The starting design is a nanobody that sits against restriction endonuclease subunit S from Companilactobacillus, possibly a single domain of that protein. It lays all three CDR loops and a little framework across a surface made mostly of target loops.

Target sequence: MVPEIRFADFTGDWEQRKSGEIFSSTSKKGYPELPVLSVTQDHGVVKRENLNIDIKYDKTTLKNYKLVSNGDFIISLRSFQGGFELSRTRGIVSPAYTVFEFKNPREHNHEFWKNWFKTFKFIQSLKTITFGIRDGKSISFSEFKSLRNTFPADVKEQEQIGNLLEKIDSVINLQHEQLNKLESLKKYLLQKLFI

Starting nanobody: DVQLVESGGGVVQPGGSLRLSCVASGYSISLFIMGWYRQAPGKEREKVAHIEGAGTTDYADSAKGRFTISRDESKNTVYLQMNSLRPEDTAAYYCRAFDEWTVRQYWGQGTLVTVSS

The predicted pose of the binder on its target:
Amino acid sequence: MVPEIRFADFTGDWEQRKSGEIFSSTSKKGYPELPVLSVTQDHGVVKRENLNIDIKYDKTTLKNYKLVSNGDFIISLRSFQGGFELSRTRGIVSPAYTVFEFKNPREHNHEFWKNWFKTFKFIQSLKTITFGIRDGKSISFSEFKSLRNTFPADVKEQEQIGNLLEKIDSVINLQHEQLNKLESLKKYLLQKLFI
Amino acid sequence: DVQLVESGGGVVQPGGSLRLSCVASGYSISLFIMGWYRQAPGKEREKVAHIEGAGTTDYADSAKGRFTISRDESKNTVYLQMNSLRPEDTAAYYCRAFDEWTVRQYWGQGTLVTVSS
């Protein structure tokens, strides 16, 4: 099978493989000094301290939190809402989260996989491994292992797809920033131009 | 939207016990970092306890050894068991739900606890 739209110079069928052939789980603990990470809908993986919410845990509690390295993926408690997130920040997360990494990182592009996990097809496939009400629970790695993924074997094709989508995301974020500034300006002018 | 309703407050003598309840509607409490906060007259609101999705709990120093946060997912309810109550524990107690995914917090209306002889 091939995608309906494709960069020039790439041929052949995309591969289909189970997650267990591509990824390994990680569960390293004992890093209570590292920043605690949160998985957010709009900004992906961020430091909890940047959320400006009064949530602090004692370091003795944090020694059981899981290490997240740069380039790891985290399955959040909102996995069915696209809660498979790439972390570019070293930190720690609750033991409730599943953390995983590539078995062979030279064969795969992080940004491609970040976006694959956001596809409707991937999110719909999650129904095959969960039954009943699953809100508030992370999907385990053993559950994730059985899911099939479809991807280009050539890491260069993955890179081109990932780079394109990363550029589009950057423009989207810039446009949101500009909109917010204009809205703030209008609010100010409404306050100052009228009695 | 999630709505939180606290109950179980009242007047109790020093050394007594109370159990506060926080019933959530709209969403499962397992999605949130749930917490109890309190505010005494003339003071700022302060943390009492948190419980997160994995069941990990954390307590303010003033609560350790006397208070226990727990939850019942089947009733979508968070509890605060308060033992060995002191006059200093007199406050309005608020339940809070924090949703890391949306970066939003939700508060209940509070329940009053008075510890006096």
């Amino acid at each position: 099978m091939v995608p309906e739209i494709r960069f020039a110079d790439f041929t052949g069928d995309w591969e289909q493989r189970k997650s267990g052939e591509i990824f390994s789980s990680t569960s390293k603990k004992g890093y209570p000094e590292l920043p605690v990470l949160s998985v957010t809908q709009d900004h992906g993986v961020v430091k909890r301290e940047n959320l400006n919410i009064d949530i602090k845990y004692d370091k003795t509690t944090l020694k059981n939190y899981k290490l997240v390295s740069n380039g790891d993926f985290i399955i959040s408690l909102r996995s069915f809402q696209g809660g498979f997130e790439l972390s570019r920040t070293r930190g720690i997360v609750s033991p409730a989260y599943t953390v995983f990494e590539f078995k062979n990182p030279r064969e795969h592009n992080h940004e491609f996989w970040k976006n694959w996990f956001k596809t409707f097809k991937f999110i719909q496939s999650l129904k095959t491994i969960t039954f009943g009400i699953r809100d508030g629970k992370s999907i385990s790695f053993s559950e994730f292992k059985s899911l099939r993924n479809t991807f280009p074997a050539d890491v260069k094709e993955q890179e081109q797809i990932g780079n394109l989508l990363e550029k589009i995301d950057s423009v989207i974020n810039l446009q949101h920033e500009q909109l917010n500034k204009l809205e703030s300006l209008k609010k100010y002018l409404l306050q100052k131009l009228f009695i | 939207d999630v709505q939180l309703v606290e109950s179980g407050g009242g007047v109790v003598q020093p050394g007594g016990s109370l159990r506060l309840s926080c019933v959530a509607s709209g969403y499962s409490i397992s999605l949130f970092i749930m917490g109890w906060y309190r505010q005494a007259p003339g003071k700022e609101r302060e943390k009492v306890a948190h419980i997160e999705g994995a069941g990990t709990t954390d307590y303010a120093d003033s609560a350790k050894g006397r208070f226990t946060i727990s939850r019942d997912e089947s009733k979508n309810t968070v509890y605060l068991q308060m033992n060995s109550l002191r006059p200093e524990d007199t406050a309005a107690y608020y339940c809070r739900a924090f949703d890391e995914w949306t970066v939003r917090q939700y508060w209940g209306q509070g329940t009053l606890v008075t510890v006096s002889s």

Numbering runs sequentially along each chain and follows no antibody scheme. All structures and binding effects here are computed predictions, not laboratory measurements.

In CDR3, Phe98 rests on the target's Leu51, Ile53 and Ile55, while Asp99 and Glu100 pair with its Arg78 and Arg48. Trp101 lies along target residues 39 to 41. CDR2 meets the target around Tyr57, Thr61 and Ser94, and CDR1 reaches Arg78 and Gly136. Each candidate is built on and compared with the template, the best design so far.

The first candidate, p.Gln105Leu, is expected to be a stronger binder. At this CDR3 position glutamine only grazes the target's Ile53, whereas leucine packs against it, probably a better match for an aliphatic neighbor. Leu105 enters the template.

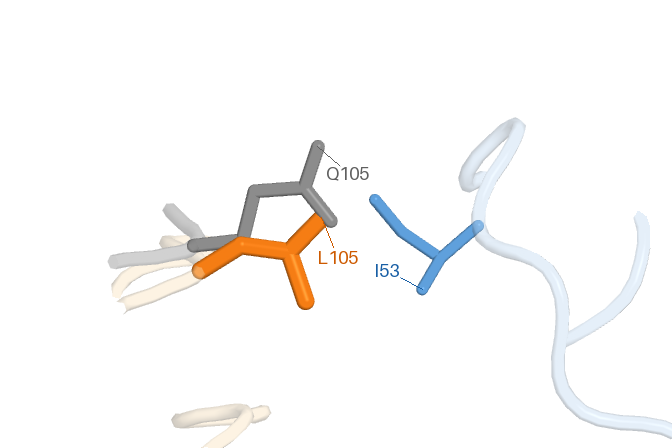
The p.Gln105Leu site beside target Ile53, with the old side chain gray, the new one orange and target residues blue. Only one of the repeated predictions is pictured each time, with dashes for its possible hydrogen bonds; a bond that most other predictions lack is treated as absent in the text.

With p.Leu31Tyr in CDR1, predicted affinity is essentially unchanged. The ring touches the same target residues as leucine, Leu77, Arg78 and Gly136, so the extra bulk finds no new partner. Leucine stays.

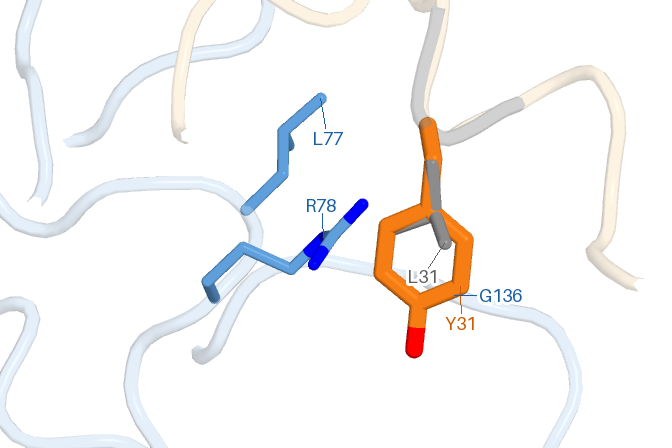
The p.Leu31Tyr substitution near target Leu77, Arg78 and Gly136.

In CDR2, p.Glu52Val is computed to be unfavorable. The template's glutamate forms a salt bridge with target Arg48 and hydrogen bonds with Tyr57 and Tyr65. Valine can do neither and merely brushes the tyrosines. Binder Asp58 also loses a hydrogen bond to the target backbone, and a new contact between binder Ser28 and target Asp135 apparently does not compensate.

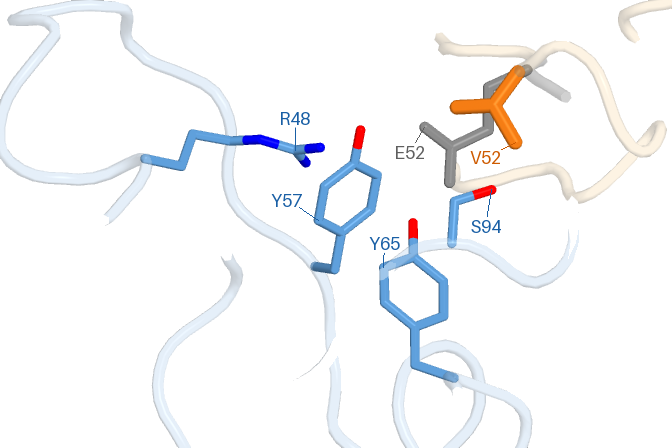
Target Arg48, Tyr57, Tyr65 and Ser94 around p.Glu52Val.

Predicted affinity decreases with p.Leu105Arg. Arginine trades the packing on target Ile53 for hydrogen bonds to the backbone of Leu51 and Asn52, and several framework and CDR2 contacts rearrange. The nonpolar contact seems to be worth more, so Leu105 remains.

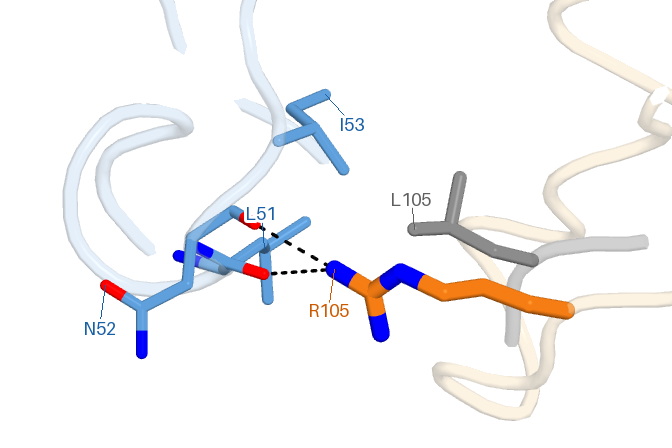
The p.Leu105Arg substitution beside target Leu51, Asn52 and Ile53.

The CDR1 substitution p.Ser30Thr is computed to be neutral. Serine skims target Leu77 and Gly136, while threonine hydrogen-bonds to the Gly136 backbone. Such a bond may do little more than replace one to water, and the template keeps serine.

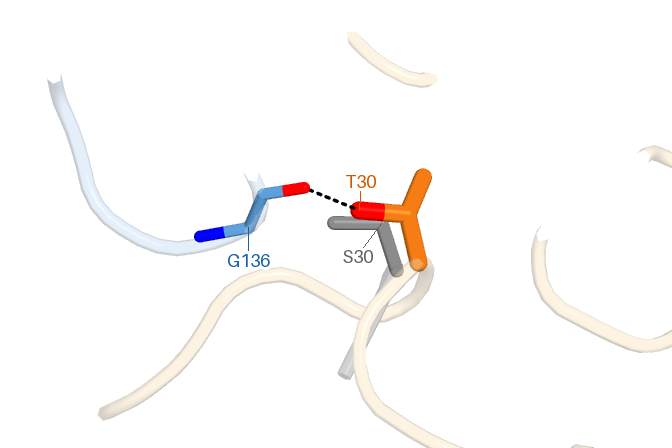
Target Gly136 next to p.Ser30Thr.

The p.Glu52Thr candidate is expected to be a much weaker binder. It has no reliable modelled placement, so there are no new contacts to read. Threonine is short and uncharged and presumably cannot replace glutamate's links to target Arg48, Tyr57 and Tyr65, though why it fares worse than valine is unclear.

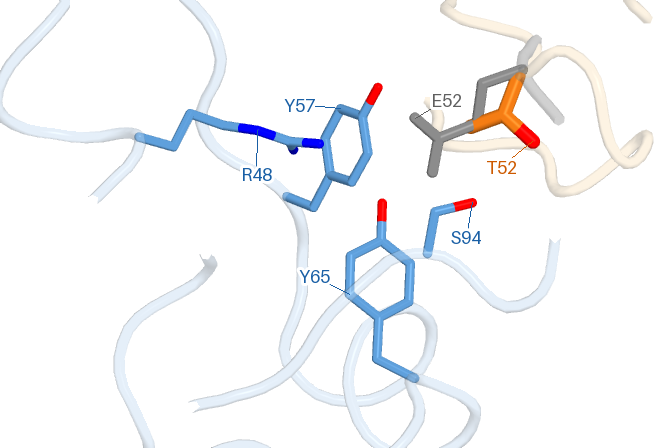
The p.Glu52Thr variant laid onto the template's pose, with target Arg48, Tyr57, Tyr65 and Ser94.

For p.Ala54Leu/p.Trp101Leu, predicted affinity increases. In CDR2, alanine hardly reaches target Ala96, while leucine covers both Pro95 and Ala96, a small nonpolar patch. In CDR3, Leu101 gives up tryptophan's contacts with target Val39, Gln81 and Gly83, but still packs against Thr40, Gln41 and Arg78 and keeps the main-chain hydrogen bond with Gln41. CDR1 shifts too, as Tyr27 meets target Asp135 and Leu31 leaves Gly136. Neither substitution can be credited alone, and both are carried forward.

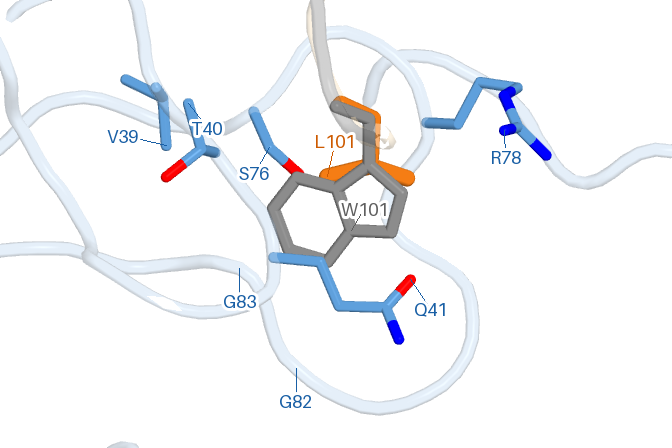
The p.Trp101Leu substitution among target Val39, Thr40, Gln41, Arg78 and Gly83.

On this template, p.Leu31Tyr leaves predicted affinity about where it was. Leucine here contacts only target Arg78. Tyrosine adds packing on Lys137 and a hydrogen bond to the Gly136 backbone, yet these bring no evident benefit, and it is not adopted.

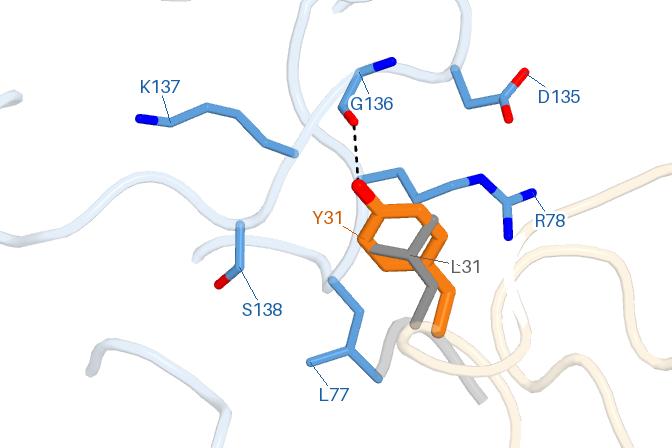
The p.Leu31Tyr site with target Arg78, Gly136 and Lys137.

The p.Leu105Ile substitution is computed to be strongly unfavorable. Isoleucine makes no lasting contact where leucine packed on target Ile53. In CDR2, Glu52 loses its hydrogen bond to target Ser94, and Asp58 loses contacts with target Asp58 and Thr61. Since the two side chains are isomers, shape is the likely cause: branching next to the backbone may fit poorly here.

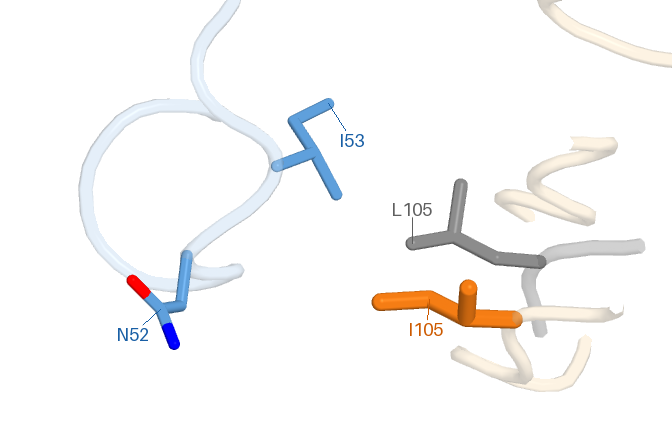
Target Asn52 and Ile53 beside p.Leu105Ile.

With p.Leu101His, the nanobody is expected to be a weaker binder. Histidine keeps the main-chain bond with target Gln41 and adds another hydrogen bond to that residue, but loses leucine's packing on Thr40. Nonpolar cover of Thr40 may matter more than the added polar contact, so Leu101 stays.

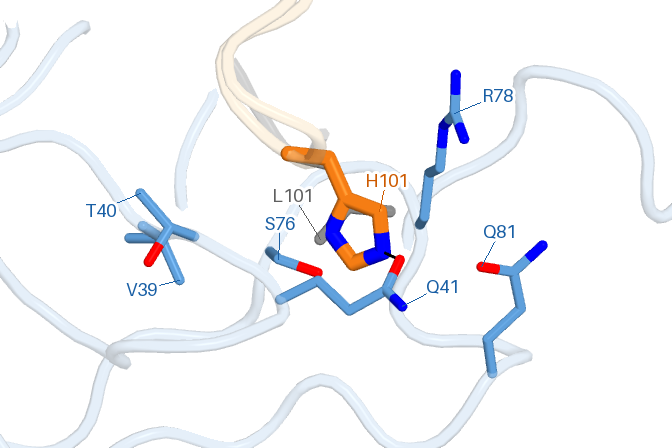
The p.Leu101His substitution near target Thr40, Gln41 and Arg78.

The p.Leu31Gly substitution is computed to be favorable. Leucine leaned on target Arg78, whereas glycine only just touches Leu77 and Arg78, and binder Arg96 loses a hydrogen bond to the target's Asp54 backbone. The contacts do not explain the gain, although glycine might let CDR1 settle with less strain. Gly31 joins the template.

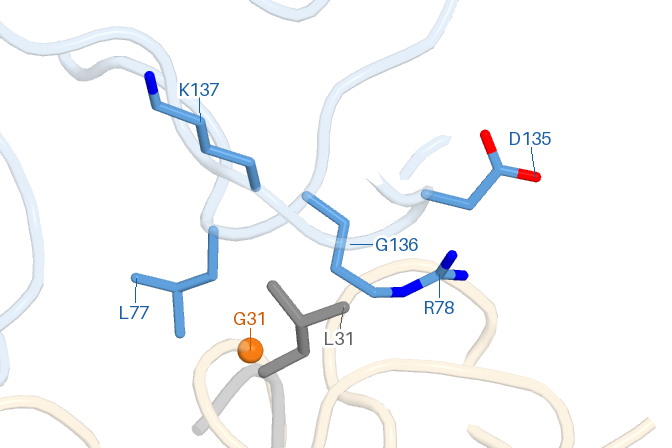
The p.Leu31Gly site facing target Leu77, Arg78 and Gly136.

Predicted affinity falls with p.Gly31Leu/p.Phe32Tyr. Leu31 regains its contact with target Arg78, but Tyr32 no longer holds the packing that phenylalanine made on that arginine. Restoring leucine undoes the previous gain and could account for the drop by itself, so the tyrosine's share is uncertain. Neither is kept.

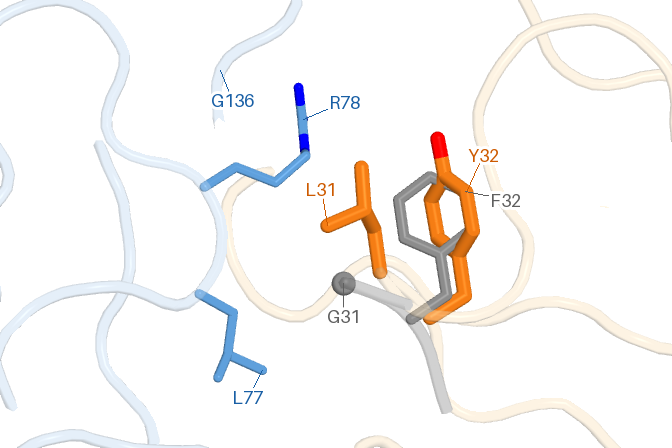
Target Leu77, Arg78 and Gly136 alongside p.Gly31Leu/p.Phe32Tyr.

In CDR3, p.Phe98Tyr/p.Leu105Val is computed to be unfavorable. Tyr98 stays on target Ile53 and Ile55 but loses phenylalanine's contact with Leu51, while Val105 still reaches Ile53. A hydroxyl may suit this aliphatic patch poorly, and valine shares isoleucine's early branching, but the two effects cannot be separated.

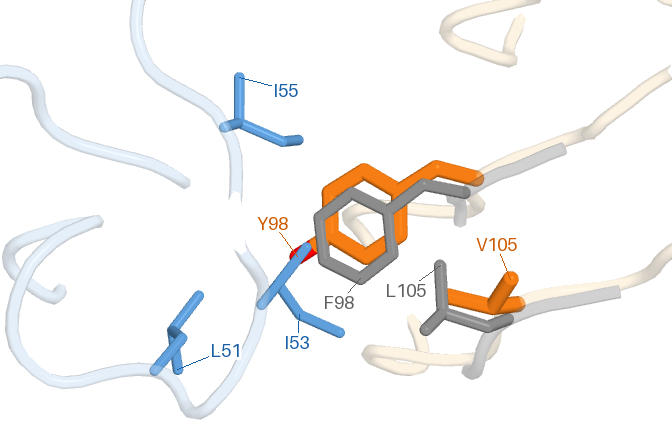
The p.Phe98Tyr/p.Leu105Val pair against target Leu51, Ile53 and Ile55.

Predicted affinity decreases sharply with p.Asp58Gly in CDR2. The aspartate packs on target Tyr57 and Thr61 and hydrogen-bonds to Thr61 and the backbone of the target's own Asp58. Glycine sustains none of this, and binder His50 also loses its hydrogen bond to Tyr57. That network appears to outweigh any repulsion between the two aspartates.

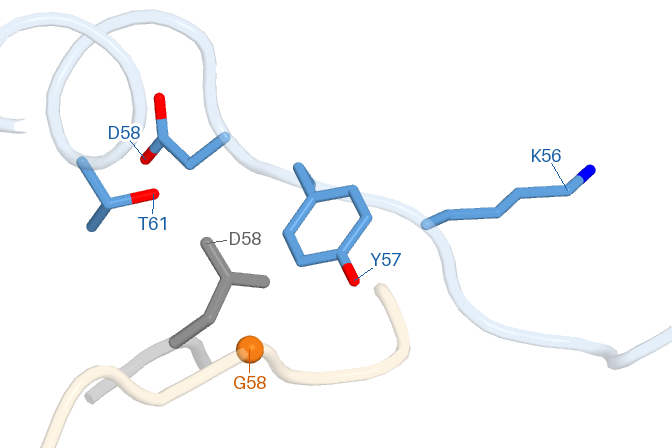
Target Lys56, Tyr57, Asp58 and Thr61 around p.Asp58Gly.

The CDR1 candidate p.Ile33Phe is expected to be a weaker binder. Isoleucine lightly touches target Arg48, Ile55 and Tyr57, and phenylalanine presses against Arg48, Ile55 and Leu77. However, binder Glu52 loses its salt bridge with Arg48 and binder Phe98 loses Leu51, which suggests that the ring crowds out more useful contacts.

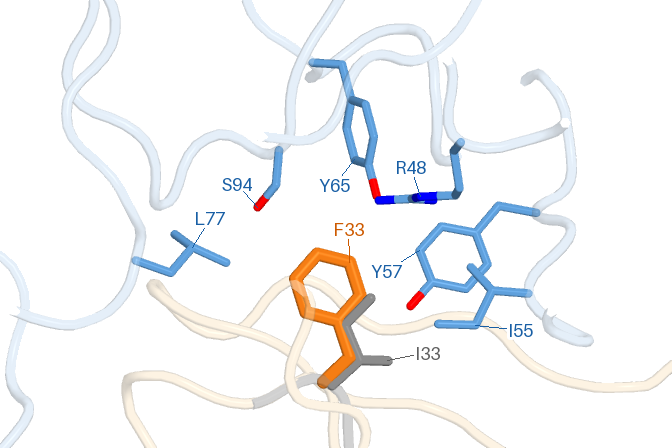
The p.Ile33Phe substitution among target Arg48, Ile55, Tyr57 and Leu77.

In CDR3, p.Glu100Tyr is computed to be highly unfavorable, and the complex cannot be placed with confidence. Glutamate pairs with target Arg48 and hydrogen-bonds to Ser38 and Tyr97. A bulky neutral ring is probably unable to serve a site so well suited to a carboxylate.

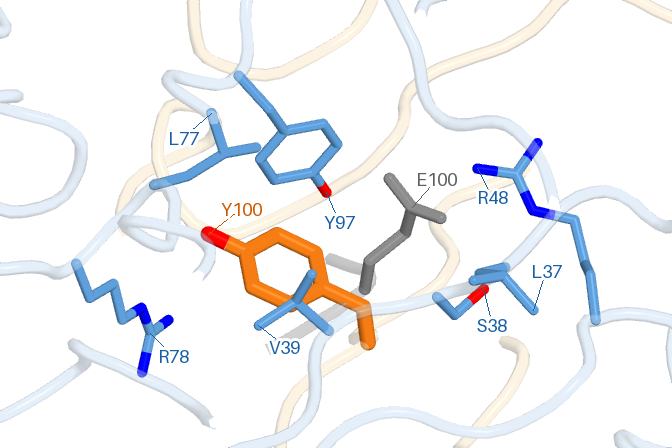
The p.Glu100Tyr site with target Ser38, Arg48 and Tyr97.

With p.Glu52Tyr, predicted affinity decreases steeply, and no dependable binding arrangement emerges. In this template, glutamate bridges to target Arg48 and hydrogen-bonds to Tyr65 and Ser94. Valine, threonine and tyrosine differ in size and polarity but all lack its charge, which is the likeliest common cause.

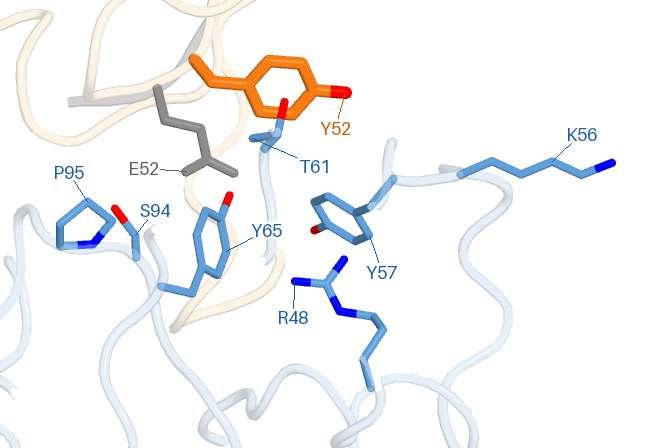
Target Arg48, Tyr57, Tyr65 and Ser94 surrounding p.Glu52Tyr.

The best design overall is therefore p.Leu31Gly/p.Ala54Leu/p.Trp101Leu/p.Gln105Leu. It is expected to be a much stronger binder than the start, and its interface is predicted with confidence.

Final nanobody: DVQLVESGGGVVQPGGSLRLSCVASGYSISGFIMGWYRQAPGKEREKVAHIEGLGTTDYADSAKGRFTISRDESKNTVYLQMNSLRPEDTAAYYCRAFDELTVRLYWGQGTLVTVSS

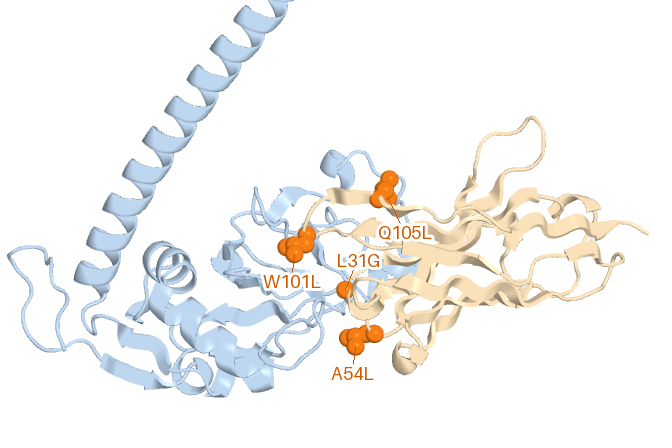
The whole final complex, with the target pale blue, the binder pale orange and side chains that differ from the start as orange spheres.

Against this target, the predictions favor a charged, hydrogen-bonded center flanked by well-fitted nonpolar side chains. The binder's Glu52 and Glu100 both engage target Arg48, and its Asp58 ties down the stretch from Tyr57 to Thr61. Every replacement tried at these positions lowers predicted affinity. Binder Asp99 and Phe32 meet target Arg78, though neither was varied alone.

The target's Leu51, Ile53 and Ile55 patch is best served by binder Phe98 and Leu105, with leucine preferred over polar or beta-branched residues at 105. Leucines at 54 and 101, favored as a pair, cover target Ala96 and the Thr40–Gln41 loop. In CDR1, the predictions prefer glycine at 31 and isoleucine over phenylalanine at 33. They argue against removing the carboxylates at 52, 58 and 100, crowding target Arg48, or trading nonpolar packing for extra hydrogen bonds.